The surface this nanobody covers is a mostly helical face of a heavy metal-associated domain-containing protein from Ferrovibrio. It is rich in alanine, with an exposed leucine and a few charged side chains around the small nonpolar ones.

Target sequence: MYVLSIEGMTCEACKRAISTAIGLAAPGIPFEVDLARNQVRFNALPTTAQATVRNAIRDAGYGILETGSR

Starting nanobody: QVQLQESGGGLVQAGSSLRLACAATGSTSSIQIMGWYRQAPGKQRGMVAIILKRGSAFYADSVKGRFTISRDNAKNTVYLQMNSLKPEDTATYYCHALAVSGRSPSGRPYDYWGQGTQVTVSS

Structure prediction before any mutation:
């Protein structure tokens, strides 16, 4: 399970833009965009694709919240 | 509201180049993604190229290395440079924009389409 917390994903159009960017960046890899939780979830995301997916989300104009803060 | 106007289509010989332009007017700050799609007779409309807000571009496999999408933010215009054109590139080319309305979680996506511009490539 690979989960990204998304900053700025506040609406359905945001969800669509992010979904489009991920689908282009990592074709054939399944994912779910959860607007209510502000998350993108992958059952499995290869380590080699993680940077590509994160860059596509940022290039679509959205932030990714880092997990180091507790 | 967003209005999209395509230009630059035409009839050319195989191996030639064309540059399509799509000018956006109206509520252009709401646009998140722009792209080009094409539809040949008897086919479904298919993605050609998409450009993200910060300029990352994606292409259909059939046009990679030949087509380049770019954006001029000052003119709110997206371009498709089409090089080494082939007869199979013959289609009506449509500009597309995905826009966001509102600031609330229920803000709806809106898809805007141009009227299309014809590209015909003869052998």
């Amino acid at each position: 399970m690979y989960v990204l917390s998304i900053e700025g994903m506040t609406c359905e159009a945001c969800k669509r833009a992010i979904s489009t960017a991920i689908g282009l960046a990592a074709p054939g890899i399944p994912f779910e965009v959860d607007l209510a939780r502000n998350q993108v979830r992958f059952n499995a995301l290869p380590t080699t694709a993680q940077a590509t997916v994160r860059n596509a989300i940022r290039d679509a104009g959205y932030g990714i919240l880092e997990t180091g803060s507790r | 509201q967003v209005q999209l106007q395509e230009s630059g289509g035409g009839l050319v010989q195989a191996g030639s180049s064309l540059r399509l332009a799509c000018a956006a007017t109206g509520s252009t700050s709401s646009i998140q993604i722009m792209g080009w799609y094409r539809q040949a007779p008897g086919k479904q409309r298919g993605m050609v190229a998409i450009i993200l807000k910060r300029g990352s571009a994606f292409y259909a496999d059939s046009v990679k290395g030949r087509f380049t999408i770019s954006r001029d933010n000052a003119k709110n215009t997206v371009y498709l440079q089409m090089n080494s054109l082939k007869p199979e590139d013959t289609a009506t080319y449509y500009c597309h924009a995905l826009a966001v309305s509102g600031r609330s979680p229920s803000g709806r996506p809106y898809d805007y389409w141009g009227q299309g511009t014809q590209v015909t490539v003869s052998s």

At the start, binder I33, L98, V100 and P109 lie along the target stretch from E12 to T20, where binder D111 forms a salt bridge with R16. The binder's CDR2 covers target A21, L24, A25, D59 and A60. All structures and changes in binding here are computed predictions, and none is an experimental measurement. Each candidate is built on the baseline, the best design so far, and compared with it. Replacements always name binder residues.

Candidate 1 is L52F/G107R. L52 in CDR2 rests against target A21, D59 and A60, while G107 in CDR3 grazes target C11, E12 and A13. Computed binding goes down sharply, and the pair is dropped. The nanobody can no longer be placed reliably, so there are no new contacts to read. Both replacements add bulk close to the target, and crowding is a plausible cause.

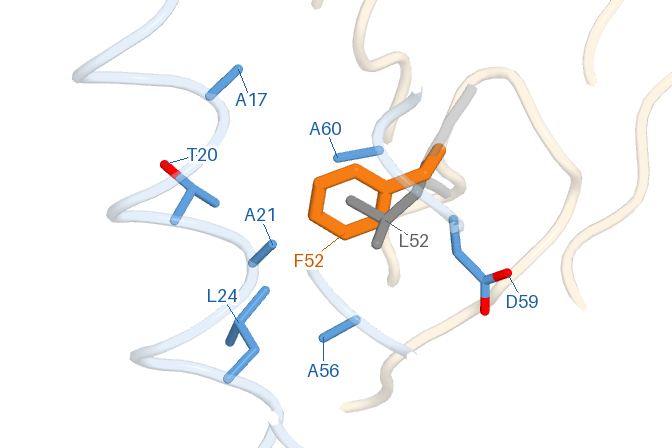
L52F among target A21, L24, A56, D59 and A60, with the old side chain gray, the new one orange and target residues blue. Each close-up shows one of several predicted models, with close polar atoms joined by dashes; some don't hold up in repeat predictions, and the text doesn't count them.

Candidate 2, L52N/G107D, puts an amide in place of the leucine beside target A21 and A60, and an acid in place of the glycine near target E12. It is a far poorer predicted binder and is discarded. Its placement is uncertain. Taken with the phenylalanine result, this suggests that position 52 needs leucine's fit, that position 107 has little room, or both.

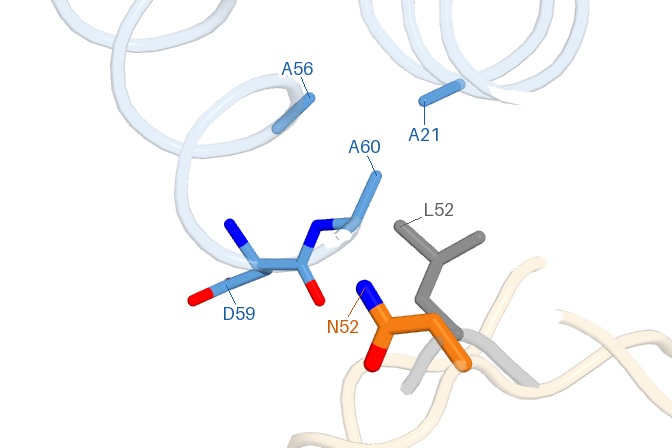
L52N laid onto the baseline's pose, near target A21, A56, D59 and A60.

Candidate 3 makes two CDR3 replacements, G107L/P109Y. The glycine skims target C11 to A13, and the proline lies against target E12, A13 and R16. Predicted affinity falls steeply, leaving the starting design as the baseline. No dependable binding mode emerges even with L52 intact, so this loop may sit too close to the helix for larger side chains.

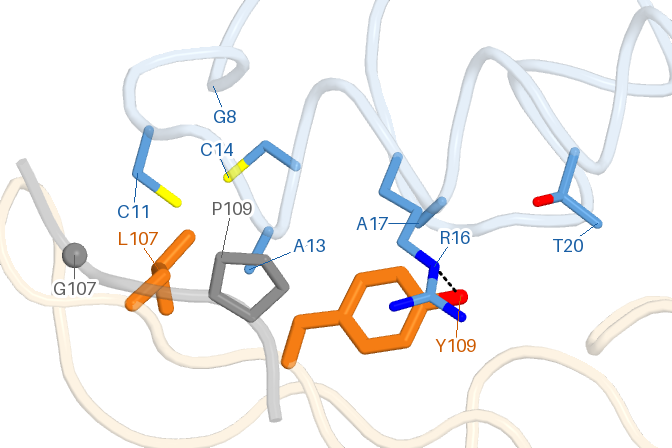
G107L/P109Y beside target C11, A13, C14, R16, A17 and T20.

Candidate 4 is R54G/R108E. R54 leans on target D59 and shares a backbone hydrogen bond with it, while R108 only brushes target A13. Computed binding goes up greatly, and this becomes the baseline. G54 keeps the backbone bond, and binder S56 gains a backbone hydrogen bond to D59. E108 contacts target E12 despite their like charges. Glycine's flexibility may let CDR2 settle around D59, though the two replacements cannot be separated.

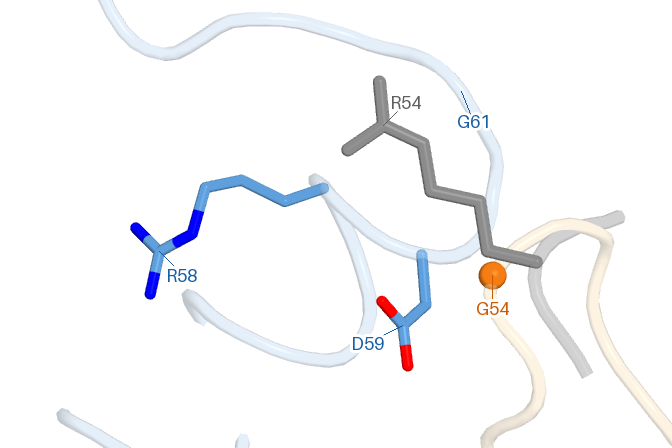
R54G next to target R58, D59 and G61.

Candidate 5 pairs L52I/P109Y. L52 now touches target A56 as well as A21, D59 and A60, and P109 still meets target E12, A13 and R16. The modelled interface deteriorates severely, and neither replacement is kept. The complex is too uncertain to yield contacts. P109Y is a suspect after two large losses, but isoleucine branches nearer the backbone than leucine and may also fit poorly.

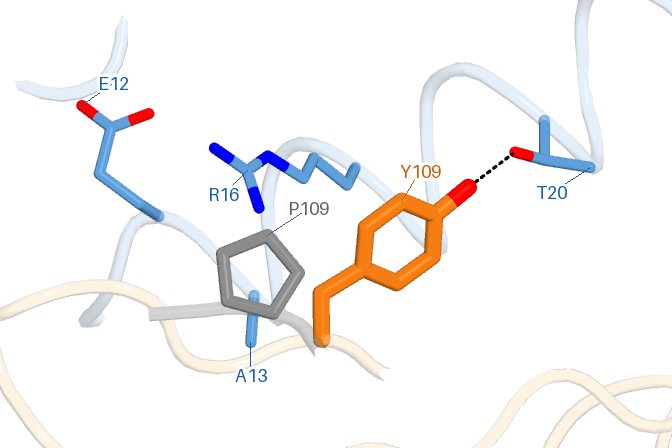
P109Y facing target E12, A13, R16 and T20.

Candidate 6, L52N/V100E, replaces the same leucine among the target alanines, along with a CDR3 valine that sits on target A13. The pair is predicted to destabilize the complex greatly, so the baseline stands. No trustworthy arrangement is found. An amide or acid would probably give up water here without finding a polar partner among the methyl groups.

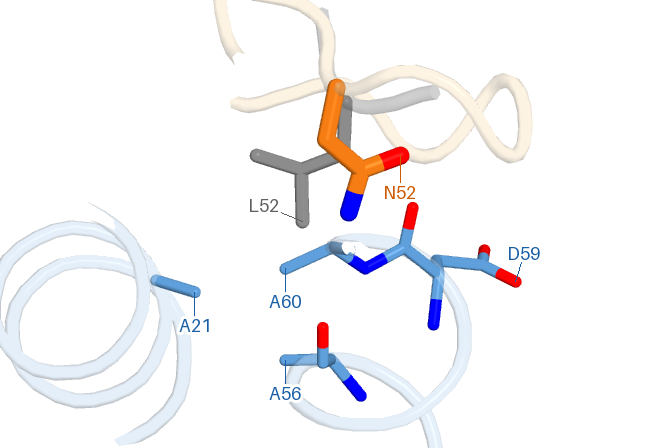
L52N overlaid on the baseline's pose, with target A21, A56, D59 and A60.

Candidate 7 is S56Y/E108V. S56 nestles against target D59 and hydrogen bonds to it, and E108 lies against target E12. Predicted affinity falls a long way, and the candidate is set aside. Its docking is unreliable. A tyrosine ring probably cannot reproduce serine's short reach to D59, although the valine may contribute to the loss.

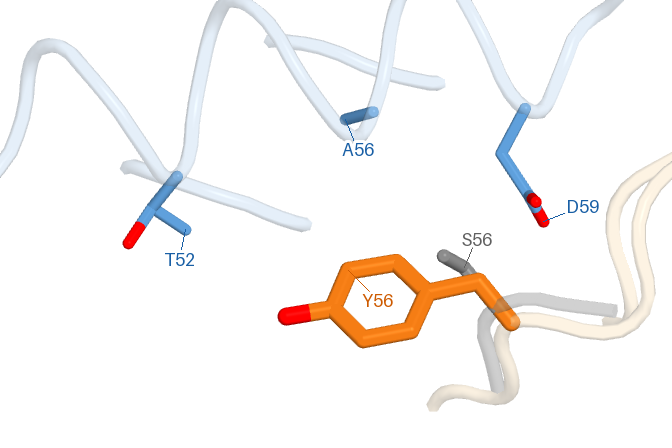
S56Y near target T52, A56 and D59.

Candidate 8 carries Q32L/P109A. Q32 in CDR1 touches target A17 and hydrogen bonds to target Y62, while P109 covers target E12, A13 and R16. The modelled interface improves, and both replacements join the baseline. L32 gives up the hydrogen bond but covers A13 and A17. A109 keeps A13 and R16, and neither it nor binder E108 now presses on E12. Leucine plausibly suits the alanine patch, and a smaller residue at 109 may ease the loop's fit.

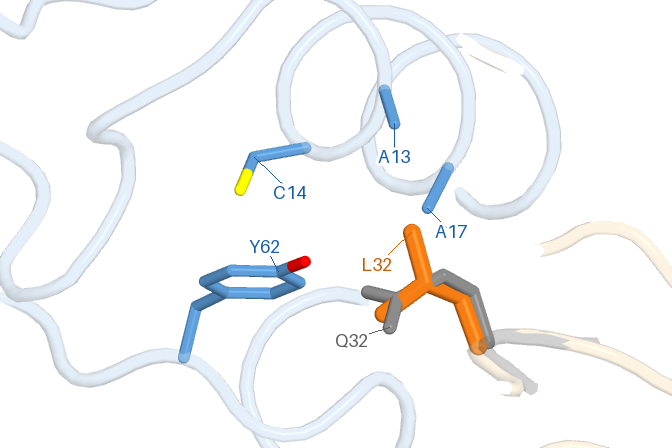
Q32L beside target A13, C14, A17 and Y62.

Candidate 9 is S106T/G107H. In this baseline both old residues form backbone hydrogen bonds with target E12, and G107 forms another with target A13. Computed binding goes down, and the pair is not adopted. H107 reaches target C11 and keeps the A13 bond, but both positions lose their bonds to E12. Every side chain tried at 107 accompanies a loss, which suggests that glycine allows this close backbone approach.

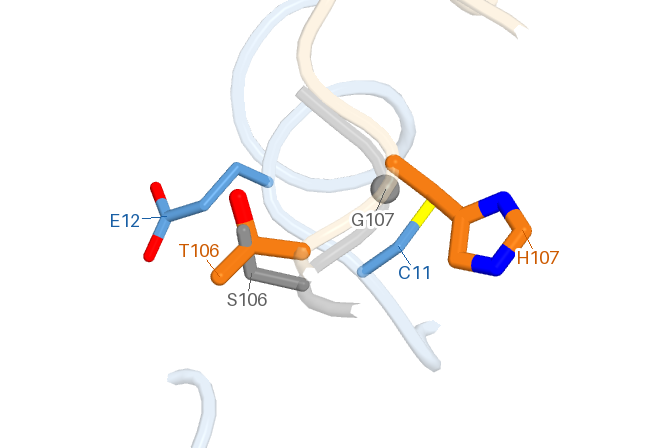
S106T/G107H with target C11 and E12.

Candidate 10, L32A/E108F, shortens the leucine on target A13 and A17 and replaces a glutamate that now only grazes target E12 and A13. The result is a poorer predicted binder, and the baseline holds. Both new residues make only glancing contact. Binder I33 loses target A17, binder L52 loses target A21, and binder G107 loses its bond to A13. Alanine may be too short to brace the interface, though the phenylalanine could share the blame.

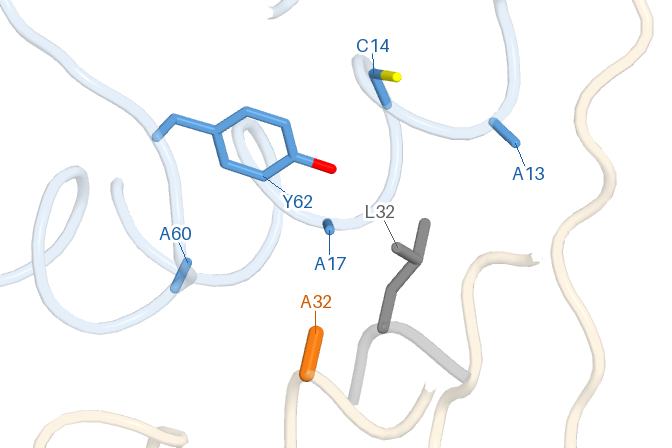
L32A near target A13, C14, A17, A60 and Y62.

Candidate 11 is G102E/Y110V, at two CDR3 positions with no lasting contact with the target. Predicted affinity rises, making this the baseline. Neither new residue engages the target, although binder E108 returns to lie against the like-charged target E12. The contacts do not explain the gain, and an effect on loop shape is only a guess.

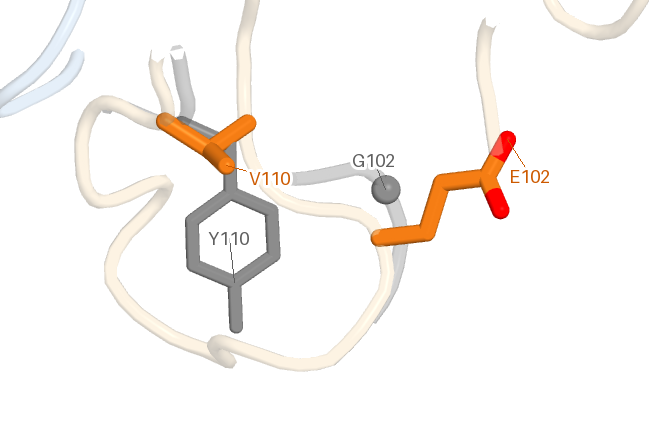
G102E/Y110V, with no target residue close enough to be drawn.

Candidate 12 combines M34T/S106A. M34 makes no consistent target contact, and S106 bonds through its backbone to target E12. Computed binding is about the same, so the baseline is retained. T34 stays out of the interface and A106 preserves the bond, suggesting that the serine hydroxyl is dispensable.

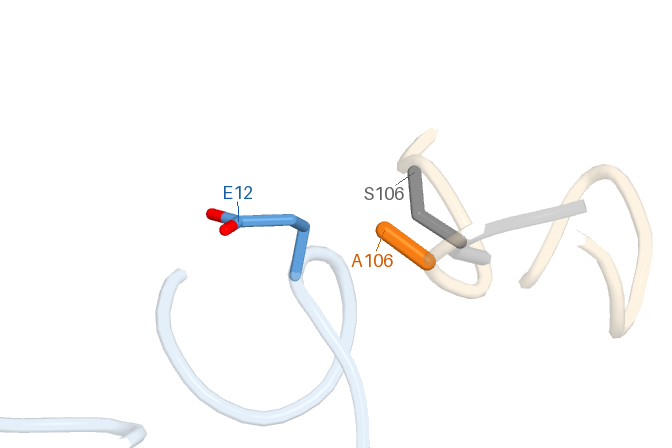
S106A next to target E12.

Candidate 13, S56T/S106A, changes the serines that hydrogen bond to target D59 and E12, respectively. Predicted affinity holds roughly level, and the baseline stays. Both new residues keep those bonds, while the charge of binder E108 is no longer close to E12. Unlike tyrosine, threonine holds its hydroxyl near the backbone, which probably lets it stand in at 56.

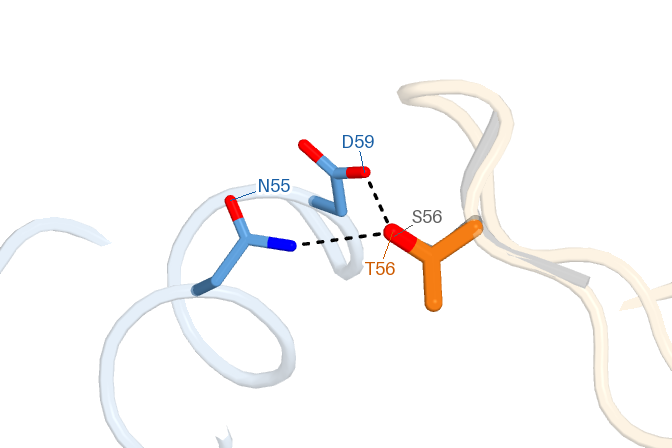
S56T beside target N55 and D59.

Candidate 14 is L32F/I50Q. L32 covers target A13 and A17, and I50 in CDR2 meets target L24. This is a much poorer predicted binder and is not carried forward. F32 adds contact with target Y62 and Q50 still reaches L24, but binder I33 loses A17 and binder L52 loses target A60. The ring may displace its neighbours, and a polar amide is probably a weak match for L24.

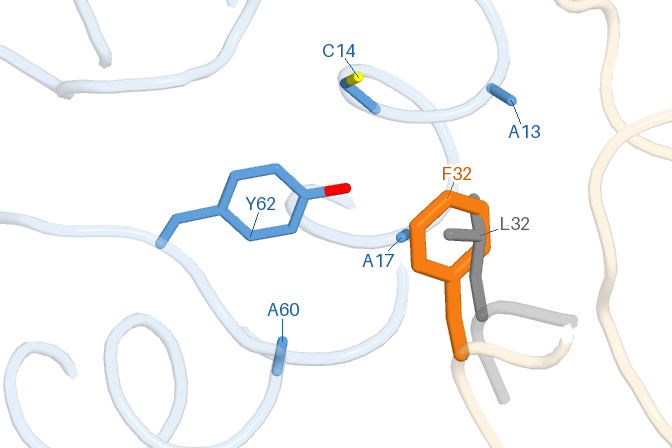
L32F among target A13, C14, A17, A60 and Y62.

Candidate 15, S56T/E108K, alters the serine bonded to target D59 and reverses the charge lying against target E12. The modelled interface is essentially no better or worse, and the baseline remains. T56 keeps the D59 bonds, K108 only skims E12 and A13, and binder V100 gains target C11. Lysine forms no salt bridge, so charge pairing at 108 seems to matter little.

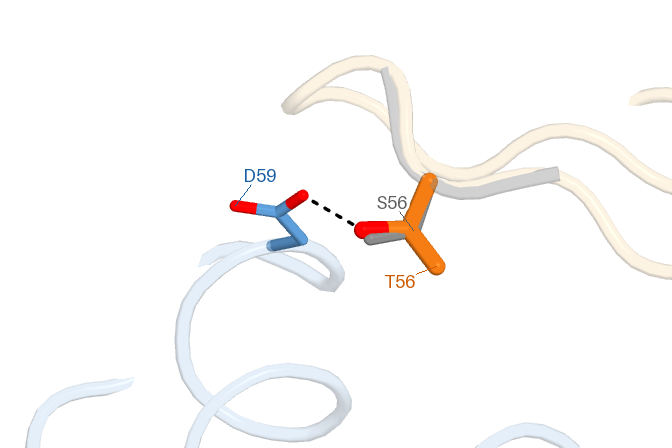
S56T with target D59.

Candidate 16 is G55R/L98N. G55 lightly touches target D59, while L98 lies across target R16 and A17. The replacements are predicted to destabilize the complex strongly and are dropped. R55 finds no lasting partner, N98 makes only marginal contact, and binder S56 loses its backbone bond to D59. Lost nonpolar packing and a disturbed CDR2 turn are both plausible causes.

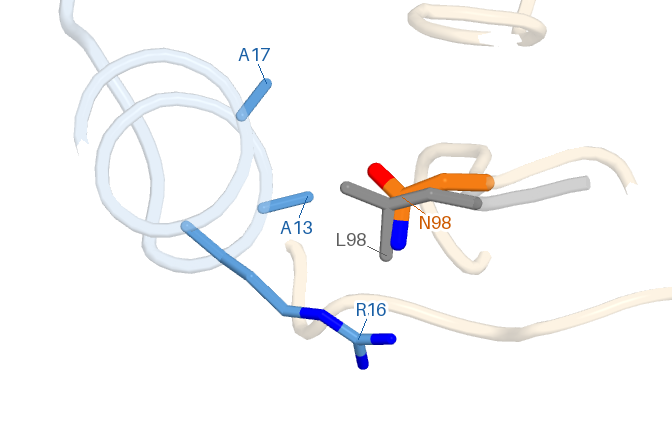
L98N facing target A13, R16 and A17.

The best design overall is candidate 11, which carries Q32L/R54G/G102E/R108E/P109A/Y110V. It is a far better predicted binder than the start, and its interface is modelled with confidence.

Final sequence: QVQLQESGGGLVQAGSSLRLACAATGSTSSILIMGWYRQAPGKQRGMVAIILKGGSAFYADSVKGRFTISRDNAKNTVYLQMNSLKPEDTATYYCHALAVSERSPSGEAVDYWGQGTQVTVSS

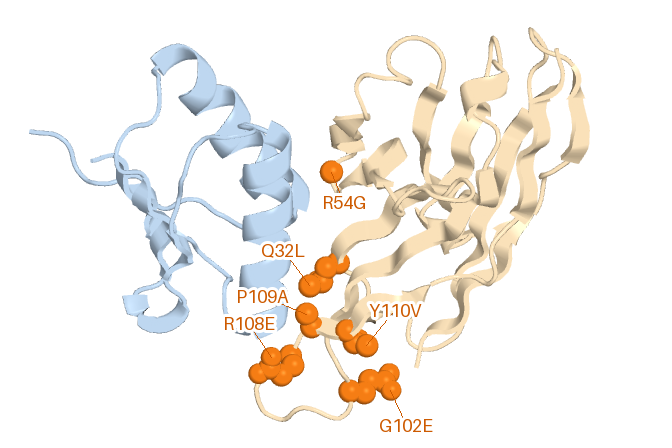
The whole final complex, with the target pale blue, the binder pale orange and side chains that differ from the start as orange spheres.

Against this target, the predictions favor medium-sized aliphatic side chains over the alanine-rich face. Binder L32, I33, L98 and V100 cover the patch around target A13 and A17, and binder L52 fits among target A21, A56 and A60. Binder I50 and the aromatic F58 cover target L24.

The favored polar contacts depend largely on close backbone approach. Binder K53 and G54 bond through their backbones to target D59, supported by serine or threonine at 56. Serine or alanine at binder 106 and glycine at 107 meet the backbone of target E12 and A13, with a small alanine at 109 nearby. Binder D111, never varied, keeps its salt bridge to target R16.

Because replacements come in pairs, these preferences are inferences. With that caution, the predictions disfavor polar side chains at binder 50, 52, 98 and 100, any departure from leucine tried at 52, a much smaller or larger residue than leucine at 32, and added bulk at 55, 107 and 109 or a ring at 56.